The binder, an antibody Fv, covered a mostly helical surface with short connecting loops, where aromatic and aliphatic side chains lay among charged and polar ones. That surface belonged to a bacteriophage CI repressor N-terminal domain-containing protein from Micrococcales. All structures, and all effects on binding, were computed rather than measured.

Target sequence: MTNGITPSVEEKIFSRQDLAERYGVPVQTISIWKQKGYGPRSFRAGKYTRYRLSDILAWEESQVDASE

Starting design: VH: QVQLVQSGAEVKKPGASVKVSCKASGYTFTDDFMHWVRQAPGQGLEWMGRIDPEEGSAKYAPRLQDRVTMTRDTSTSTVYMELSSLRSEDTAVYYCARQGFDFTNGLKDSWYWGQGTTVTVSS VL: DVVMTQSPLSLPVTLGQPASISCKSSQSVYEIFGESQLNWFQQRPGQSPRRLIYKASKRDSGVPDRFSGSGSGTDFTLKISRVEAEDVGVYYCMQQTPSSATFGQGTRLEIK

This is the structural model for those sequences.
């Protein structure tokens, strides 16, 4: 039985650098966000921090006023 | 306090290159963008590009991308802008400007400008 | 690329009266979280620029509340509710994307 996490081989995975370019901020801003608990949910791939597009979009939605 | 101290005035001939420096202090150099903006006499501001000092990667204005190079030296907290194949219309004051990012409220940033460096291109 | 067009280019104003500066973009200004990446800078005579407004409508630190910004999409406005002598200078709008930025041509504000 799989562990309940099936990697989406088609889902785009973002590096810190990719996320920095998406938001127009320095790469260190993304690192500071993670340190302070701000920004999209991330995961570790070995020593690297990565972001799933779905988690990026979910966080972006939370930053905009949402209707109930 | 943030300080940006730029190199002194330069006089150049057409066809030469100029390299202007901007030494930063009062913040973590590698955390923030450094922009270059120029202003010809009696004219408005023209954005030239910016560098991310952590990676040394830069983005340039399309009009200048063939002639401008931005680099940095993290050991001296200094950014450089080099403009090649100079023409008389490159006569301007060249500013560095730090765009800092302070995570307290909704991606707030801050801007701090250097004193400017006059570059004169004349035959 | 994005062209920013300011009007008027020269703005003589009586001391104590309001002033208004328009900035129009050739295409919709980039947004992050629904906030236009549109800045207003002031350059006093003989000085480096300083920012007044960011995200179209938010005052930067230390900027007096007589300065306000508004607009979205392609049309933006900077207003000064009561012009003071220290407001003399040139005002620039600037749009910013992740990879570039463009200034308007500037509006020179003078006391008449």
């Amino acid at each position: 039985m799989t562990n309940g996490i099936t990697p989406s081989v088609e889902e785009k995975i973002f590096s810190r650098q990719d996320l920095a370019e998406r938001y127009g901020v320095p790469v260190q801003t993304i690192s500071i966000w993670k340190q302070k608990g701000y920004g999209p949910r991330s995961f570790r791939a070995g020593k690297y921090t990565r972001y799933r597009l779905s988690d990026i979009l979910a966080w972006e939605e939370s930053q905009v006023d949402a209707s109930e | 306090q943030v300080q940006l101290v730029q190199s002194g005035a330069e006089v150049k001939k057409p066809g030469a290159s100029v390299k202007v420096s901007c030494k930063a202090s009062g913040y973590t150099f590698t955390d923030d963008f450094m922009h270059w903006v120029r202003q010809a006499p009696g004219q408005g501001l023209e954005w030239m590009g910016r560098i991310d000092p952590e990676e040394g990667s830069a983005k340039y204005a399309p009009r200048l991308q063939d002639r401008v190079t931005m680099t940095r030296d993290t050991s001296t907290s200094t950014v450089y802008m080099e403009l090649s194949s100079l023409r008389s219309e490159d006569t301007a004051v060249y500013y560095c400007a730090r765009q800092g990012f302070d995570f307290t409220n909704g991606l707030k940033d801050s801007w701090y400008w250097g004193q400017g460096t006059t570059v004169t291109v004349s035959s | 690329d994005v062209v920013m067009t300011q009007s008027p280019l020269s703005l003589p104003v009586t001391l104590g009266q309001p002033a208004s500066i328009s900035c129009k973009s050739s295409q919709s200004v980039y947004e992050i979280f629904g906030e236009s990446q549109l800045n207003w800078f002031q350059q006093r005579p003989g000085q480096s620029p300083r920012r007044l407004i960011y995200k179209a409508s938010k005052r930067d630190s230390g900027v007096p509340d007589r300065f306000s910004g508004s607009g979205s999409g392609t049309d933006f406005t900077l207003k000064i509710s009561r012009v003071e002598a220290e407001d003399v200078g040139v005002y620039y709008c600037m749009q910013q994307t992740p990879s570039s930025a463009t200034f308007g041509q500037g509006t020179r504000l003078e006391i008449k």

Binder residues carry H: or L: for the heavy or light chain, target residues have no prefix, and numbering is sequential along each chain.

## Step 1: H:G106I and L:I32L

In the starting design, H:G106 in CDR-H3 only grazed Y38, while L:I32 in CDR-L1 rested against Y23. The double variant was predicted to bind far better and became the running best, so both edits were carried forward.

H:I106 nestled among Y23, W33, Y38 and W59, and its backbone hydrogen-bonded to Y38. Nearby, the H:D102 backbone bonded to W33 and H:T104 met K36 and Y38, although H:L107 left W33. The light chain loosened around R22 and Y23, with L:L32 only brushing Y23. Filling the aromatic cluster probably drove the gain, but neither edit was tested alone.

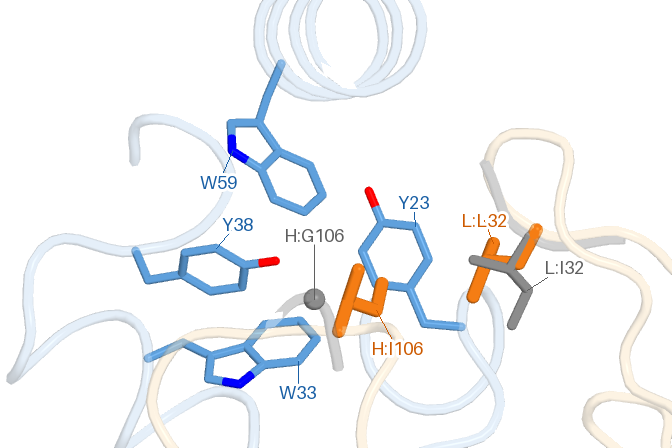
H:G106I and L:I32L near Y23, W33, Y38 and W59, with the old binder laid onto the new pose, old side chains gray, new ones orange and target residues blue. Throughout, dashed lines are the polar contacts of just the one model drawn; the text goes by what most predictions agree on, which may be fewer bonds.

## Step 2: H:D31M and L:F33Q

H:D31 in CDR-H1 skimmed P26, Q28, T29 and I32, and L:F33 in CDR-L1 lay across W59, E60 and Q63. Predicted affinity fell. The methionine settled against Q28 and I32, but the glutamine held only Q63. Losing the ring's broad cover of that helix may have outweighed anything the methionine added.

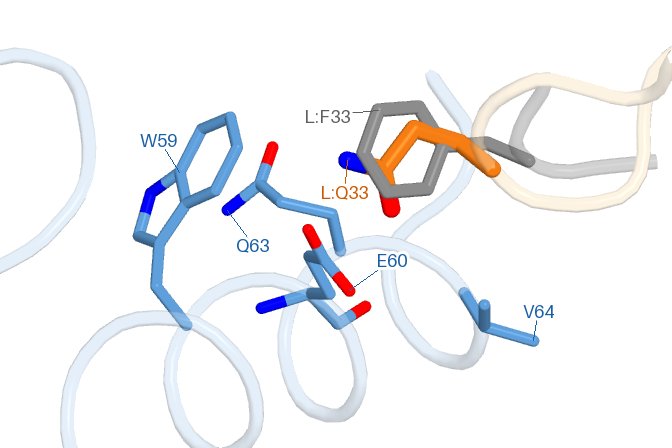
L:F33Q beside W59, E60, Q63 and V64.

## Step 3: H:E55Y and H:F101Q

H:E55 in CDR-H2 leaned on V27, and H:F101 in CDR-H3 covered V25 and P26. Together the edits were predicted to impair binding. Tyrosine kept the V27 contact, glutamine touched V25 and T29 but not P26, and H:E54 came away from V27 and Q28. A polar amide plausibly suited the nonpolar V25 and P26 less well, though the tyrosine may also have displaced its neighbor.

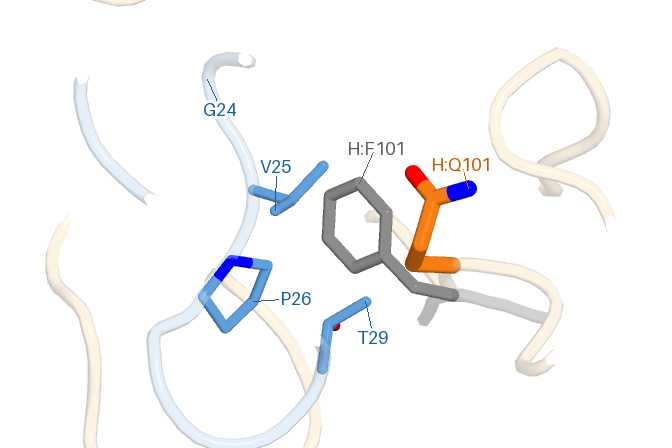
H:F101Q with G24, V25, P26 and T29.

## Step 4: H:D52E

H:D52 in CDR-H2 sat against P26 and hydrogen-bonded to the V27 backbone. Lengthening it was computed to be unfavorable. Glutamate preserved both interactions, yet H:E54 and H:E55 lost touch with V27. Keeping the bond with an extra methylene probably pushed the rest of the loop away.

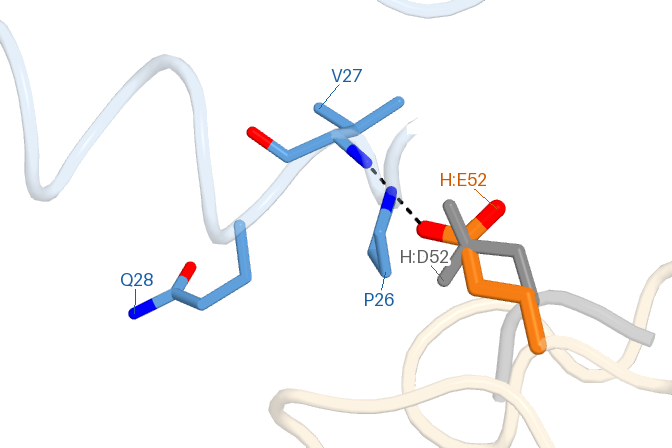
H:D52E next to P26, V27 and Q28.

## Step 5: H:F33M and H:I106Y

H:F33 in CDR-H1 spanned G24, V25 and P26, while H:I106 occupied the aromatic cluster. This variant was predicted to bind far worse than the running best. Methionine gave up G24. Tyrosine reached W33, K36 and Y38 but lost Y23, W59 and the backbone bond, and the H:D102 and H:T104 contacts also disappeared. The ring seemed too large for the cluster, although the methionine may have shared the blame.

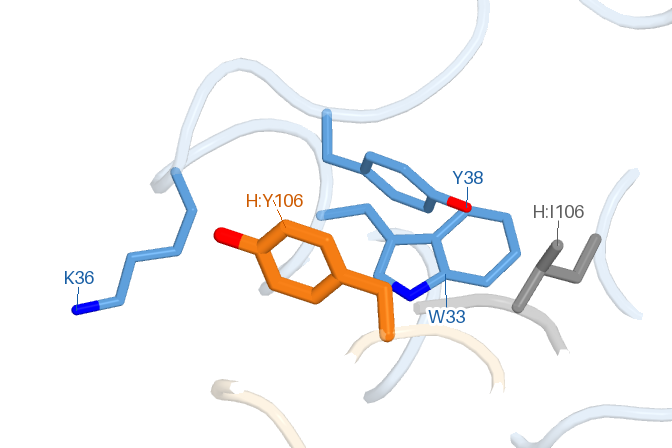
H:I106Y near W33, K36 and Y38, with the old binder laid onto the new pose.

## Step 6: H:D32L and H:F103E

H:D32 in CDR-H1 made marginal contact with P26, and H:F103 in CDR-H3 pressed on the target's I32. The pair was predicted to be strongly deleterious. The variant could not be placed reliably on the target, so there were no trustworthy contacts to explain why.

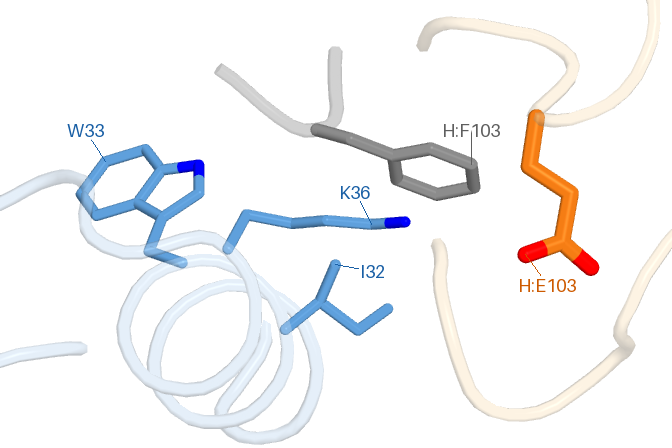
H:F103E near I32, W33 and K36, with the variant laid onto the earlier design's pose.

## Step 7: H:I106V and L:L32M

H:I106 touched Y23, W33, Y38 and W59, whereas L:L32 hardly reached Y23. With these edits, the Fv was predicted to bind worse. Valine kept the backbone bond and most of the cluster but let go of Y23, which the methionine now contacted, and H:T104 lost K36. Isoleucine's extra carbon may have provided a fit that the light chain could not replace.

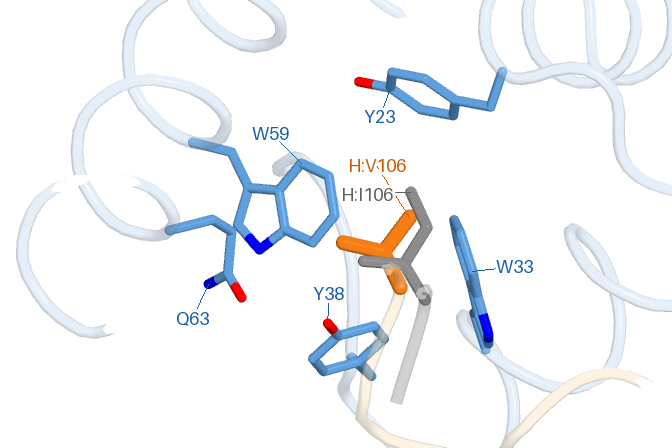
H:I106V among Y23, W33, Y38, W59 and Q63.

## Step 8: H:F103P

The H:F103 ring lay on the target's I32. Proline was predicted to improve binding, and this variant became the running best, the basis for what followed. H:P103 contacted K36 instead, with no other contact changes. Because proline restricts the backbone, it may have helped hold CDR-H3 in its bound shape.

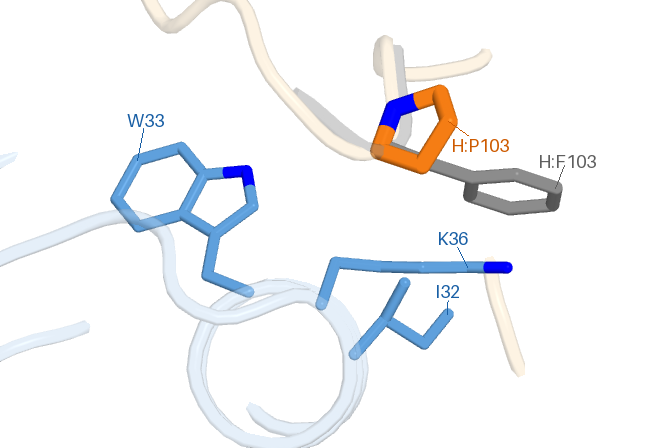
H:F103P beside I32, W33 and K36.

## Step 9: H:D31Y

H:D31 still made only glancing contact with P26, Q28, T29 and I32. The edit was predicted to be neutral and was not kept. Tyrosine lay against Q28 and I32, as methionine had earlier, suggesting that extra contact here was worth little.

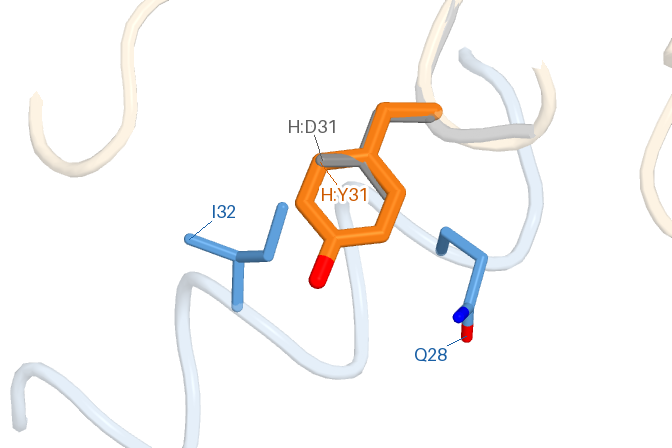
H:D31Y with Q28 and I32.

## Step 10: H:T30Y and H:N105D

H:T30 in CDR-H1 just reached Q28, and H:N105 in CDR-H3 just reached Y38. Predicted affinity fell sharply. Both replacements remained peripheral, while H:E54 lost V27 and H:P103 lost K36. These changes hardly explained so large a drop. An added negative charge might have unsettled CDR-H3, but that edit was not isolated.

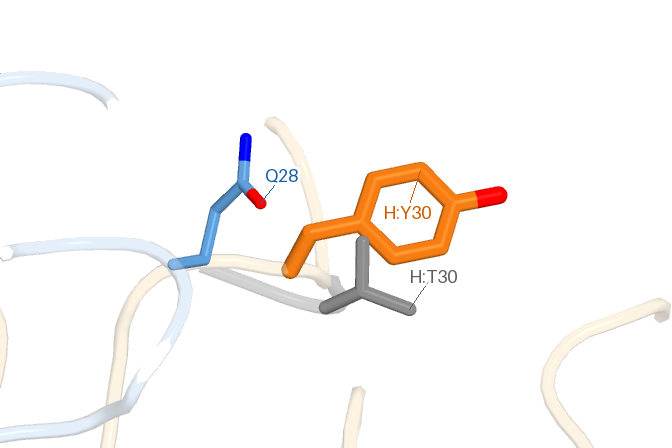
H:T30Y next to Q28.

## Step 11: H:T104L and H:I106W

H:T104 bridged K36 and Y38, beside H:I106 in the aromatic cluster. The combination was computed to be highly unfavorable. Leucine only skimmed K36. Tryptophan contacted W33 and Y38 and hydrogen-bonded to the latter, but missed Y23 and W59, and the H:D102 bond to W33 vanished. As with tyrosine, a bulky ring apparently kept the loop from seating, perhaps compounded by the leucine.

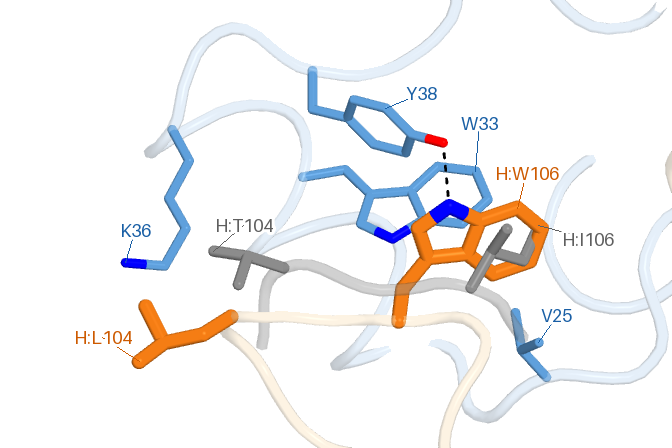
H:I106W and H:T104L near V25, W33, K36 and Y38, with the old binder laid onto the new pose.

## Step 12: L:P98L

L:P98 in CDR-L3 fitted against G24. The leucine variant was predicted to bind far worse. Its side chain met R22 and Y23 instead of G24, and H:P103 lost K36. Glycine allows a very close approach, which compact proline probably exploited better than the longer leucine.

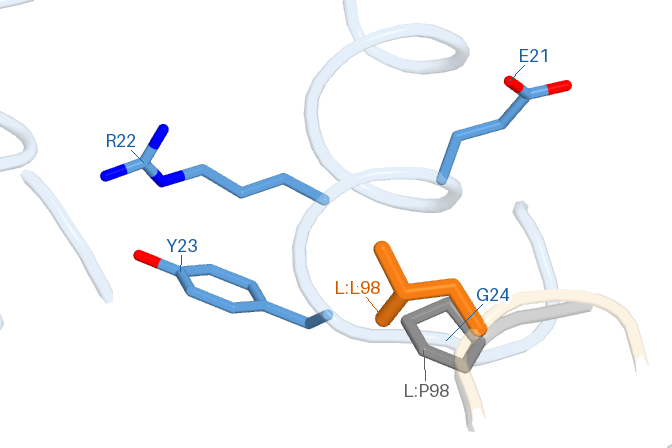
L:P98L alongside E21, R22, Y23 and G24.

## Step 13: H:T30H and H:D52Y

H:T30 lay at the fringe of Q28, while H:D52 held P26 and the V27 backbone. These edits were predicted to be deleterious. Histidine stayed marginal. Tyrosine covered P26 and V27 and bonded to the Q28 backbone instead, while H:E54 and H:E55 lost their hold. This resembled the glutamate result, again suggesting too little room at H:52.

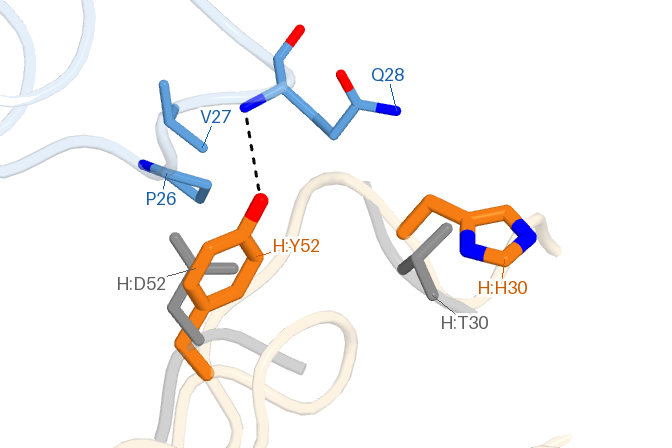
H:D52Y and H:T30H with P26, V27 and Q28.

## Step 14: L:F33L

L:F33 rested on the helix bearing W59, E60 and Q63. Predicted affinity was essentially unchanged, so the running best kept its phenylalanine. Leucine traded W59 for V64, and L:L32 closed in on Y23. Nonpolar bulk therefore seemed sufficient here, even without an aromatic ring.

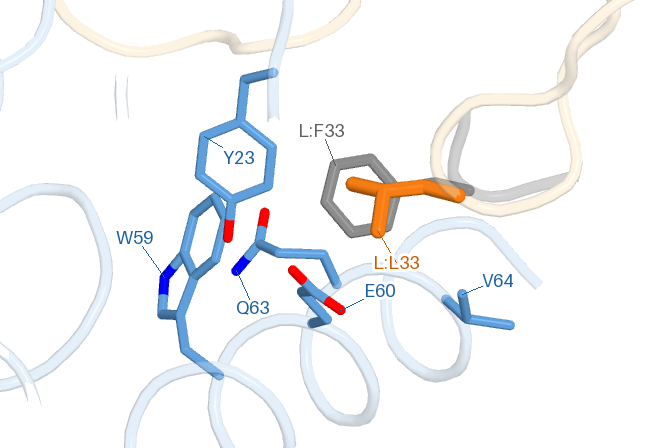
L:F33L near Y23, W59, E60, Q63 and V64.

## Step 15: H:D52Y and L:P98T

H:D52 engaged P26 and the V27 backbone, and L:P98 abutted G24. Changing both was predicted to impair binding. Threonine retained G24, while tyrosine again bonded to the Q28 backbone and the H:E54 and H:E55 contacts again disappeared. The repeated pattern pointed toward the tyrosine, leaving threonine's own effect unresolved.

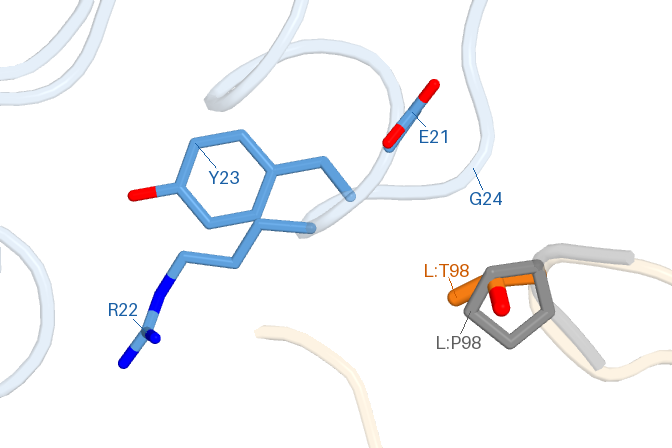
L:P98T alongside E21, R22, Y23 and G24.

## Step 16: H:F101S and H:T104V

H:F101 covered V25, P26 and T29, and H:T104 lay against K36 and Y38. Predicted affinity fell steeply. Serine only brushed T29, and valine made no lasting contact. Despite new contacts elsewhere, H:D102 lost its bond to W33, H:P103 left K36 and H:I106 left Y23. Removing the ring, the threonine hydroxyl or both probably shifted the whole loop.

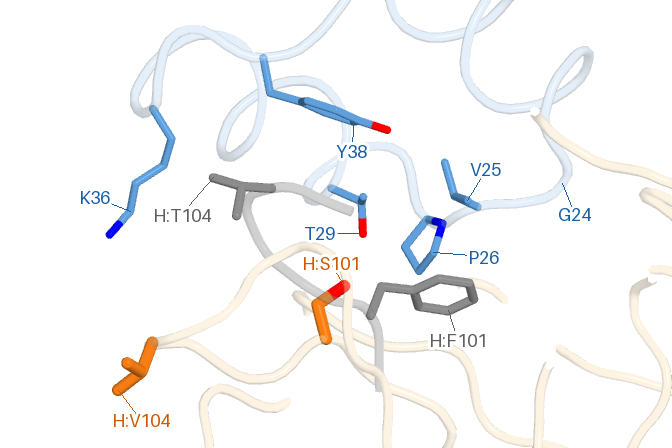
H:F101S and H:T104V with G24, V25, P26, T29, K36 and Y38.

## What the target wanted

The best design overall came from step 8. It carried H:G106I, L:I32L and H:F103P, and was predicted to bind far better than the start.

Final design: VH: QVQLVQSGAEVKKPGASVKVSCKASGYTFTDDFMHWVRQAPGQGLEWMGRIDPEEGSAKYAPRLQDRVTMTRDTSTSTVYMELSSLRSEDTAVYYCARQGFDPTNILKDSWYWGQGTTVTVSS VL: DVVMTQSPLSLPVTLGQPASISCKSSQSVYELFGESQLNWFQQRPGQSPRRLIYKASKRDSGVPDRFSGSGSGTDFTLKISRVEAEDVGVYYCMQQTPSSATFGQGTRLEIK

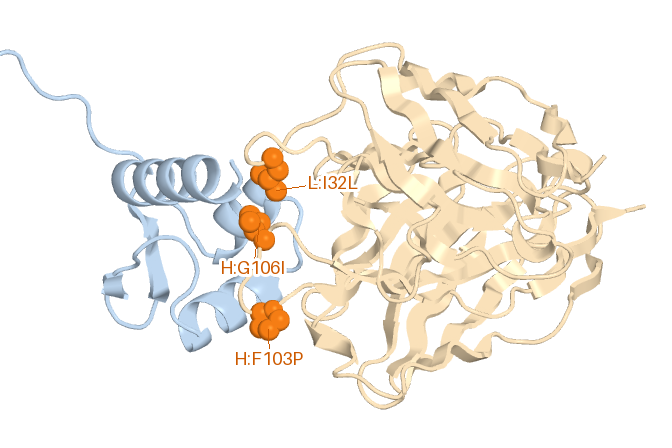
The whole final complex, with the target pale blue, the binder pale orange and side chains that differ from the start as orange spheres.

The predictions favored a medium-sized, branched hydrophobic residue at H:106, reaching Y23, W33, Y38 and W59. Designs with isoleucine outranked those with glycine, valine, tyrosine or tryptophan, though each comparison included a second edit. Around it, they favored proline at H:103, threonine at H:104, and backbone hydrogen bonds to W33 and Y38.

Along G24 to V27, the preferred designs kept phenylalanines at H:33 and H:101, compact proline at L:98, and a short hydrogen-bond acceptor, aspartate, at H:52. Other positions were more forgiving: L:33 accepted phenylalanine or leucine, and H:31 aspartate or tyrosine.

The predictions argued against enlarging H:52 or putting leucine at L:98 and, less directly, against large rings at H:106 or polar replacements at H:101 and L:33. New contacts alone did not reliably raise predicted affinity, especially when neighboring residues lost theirs.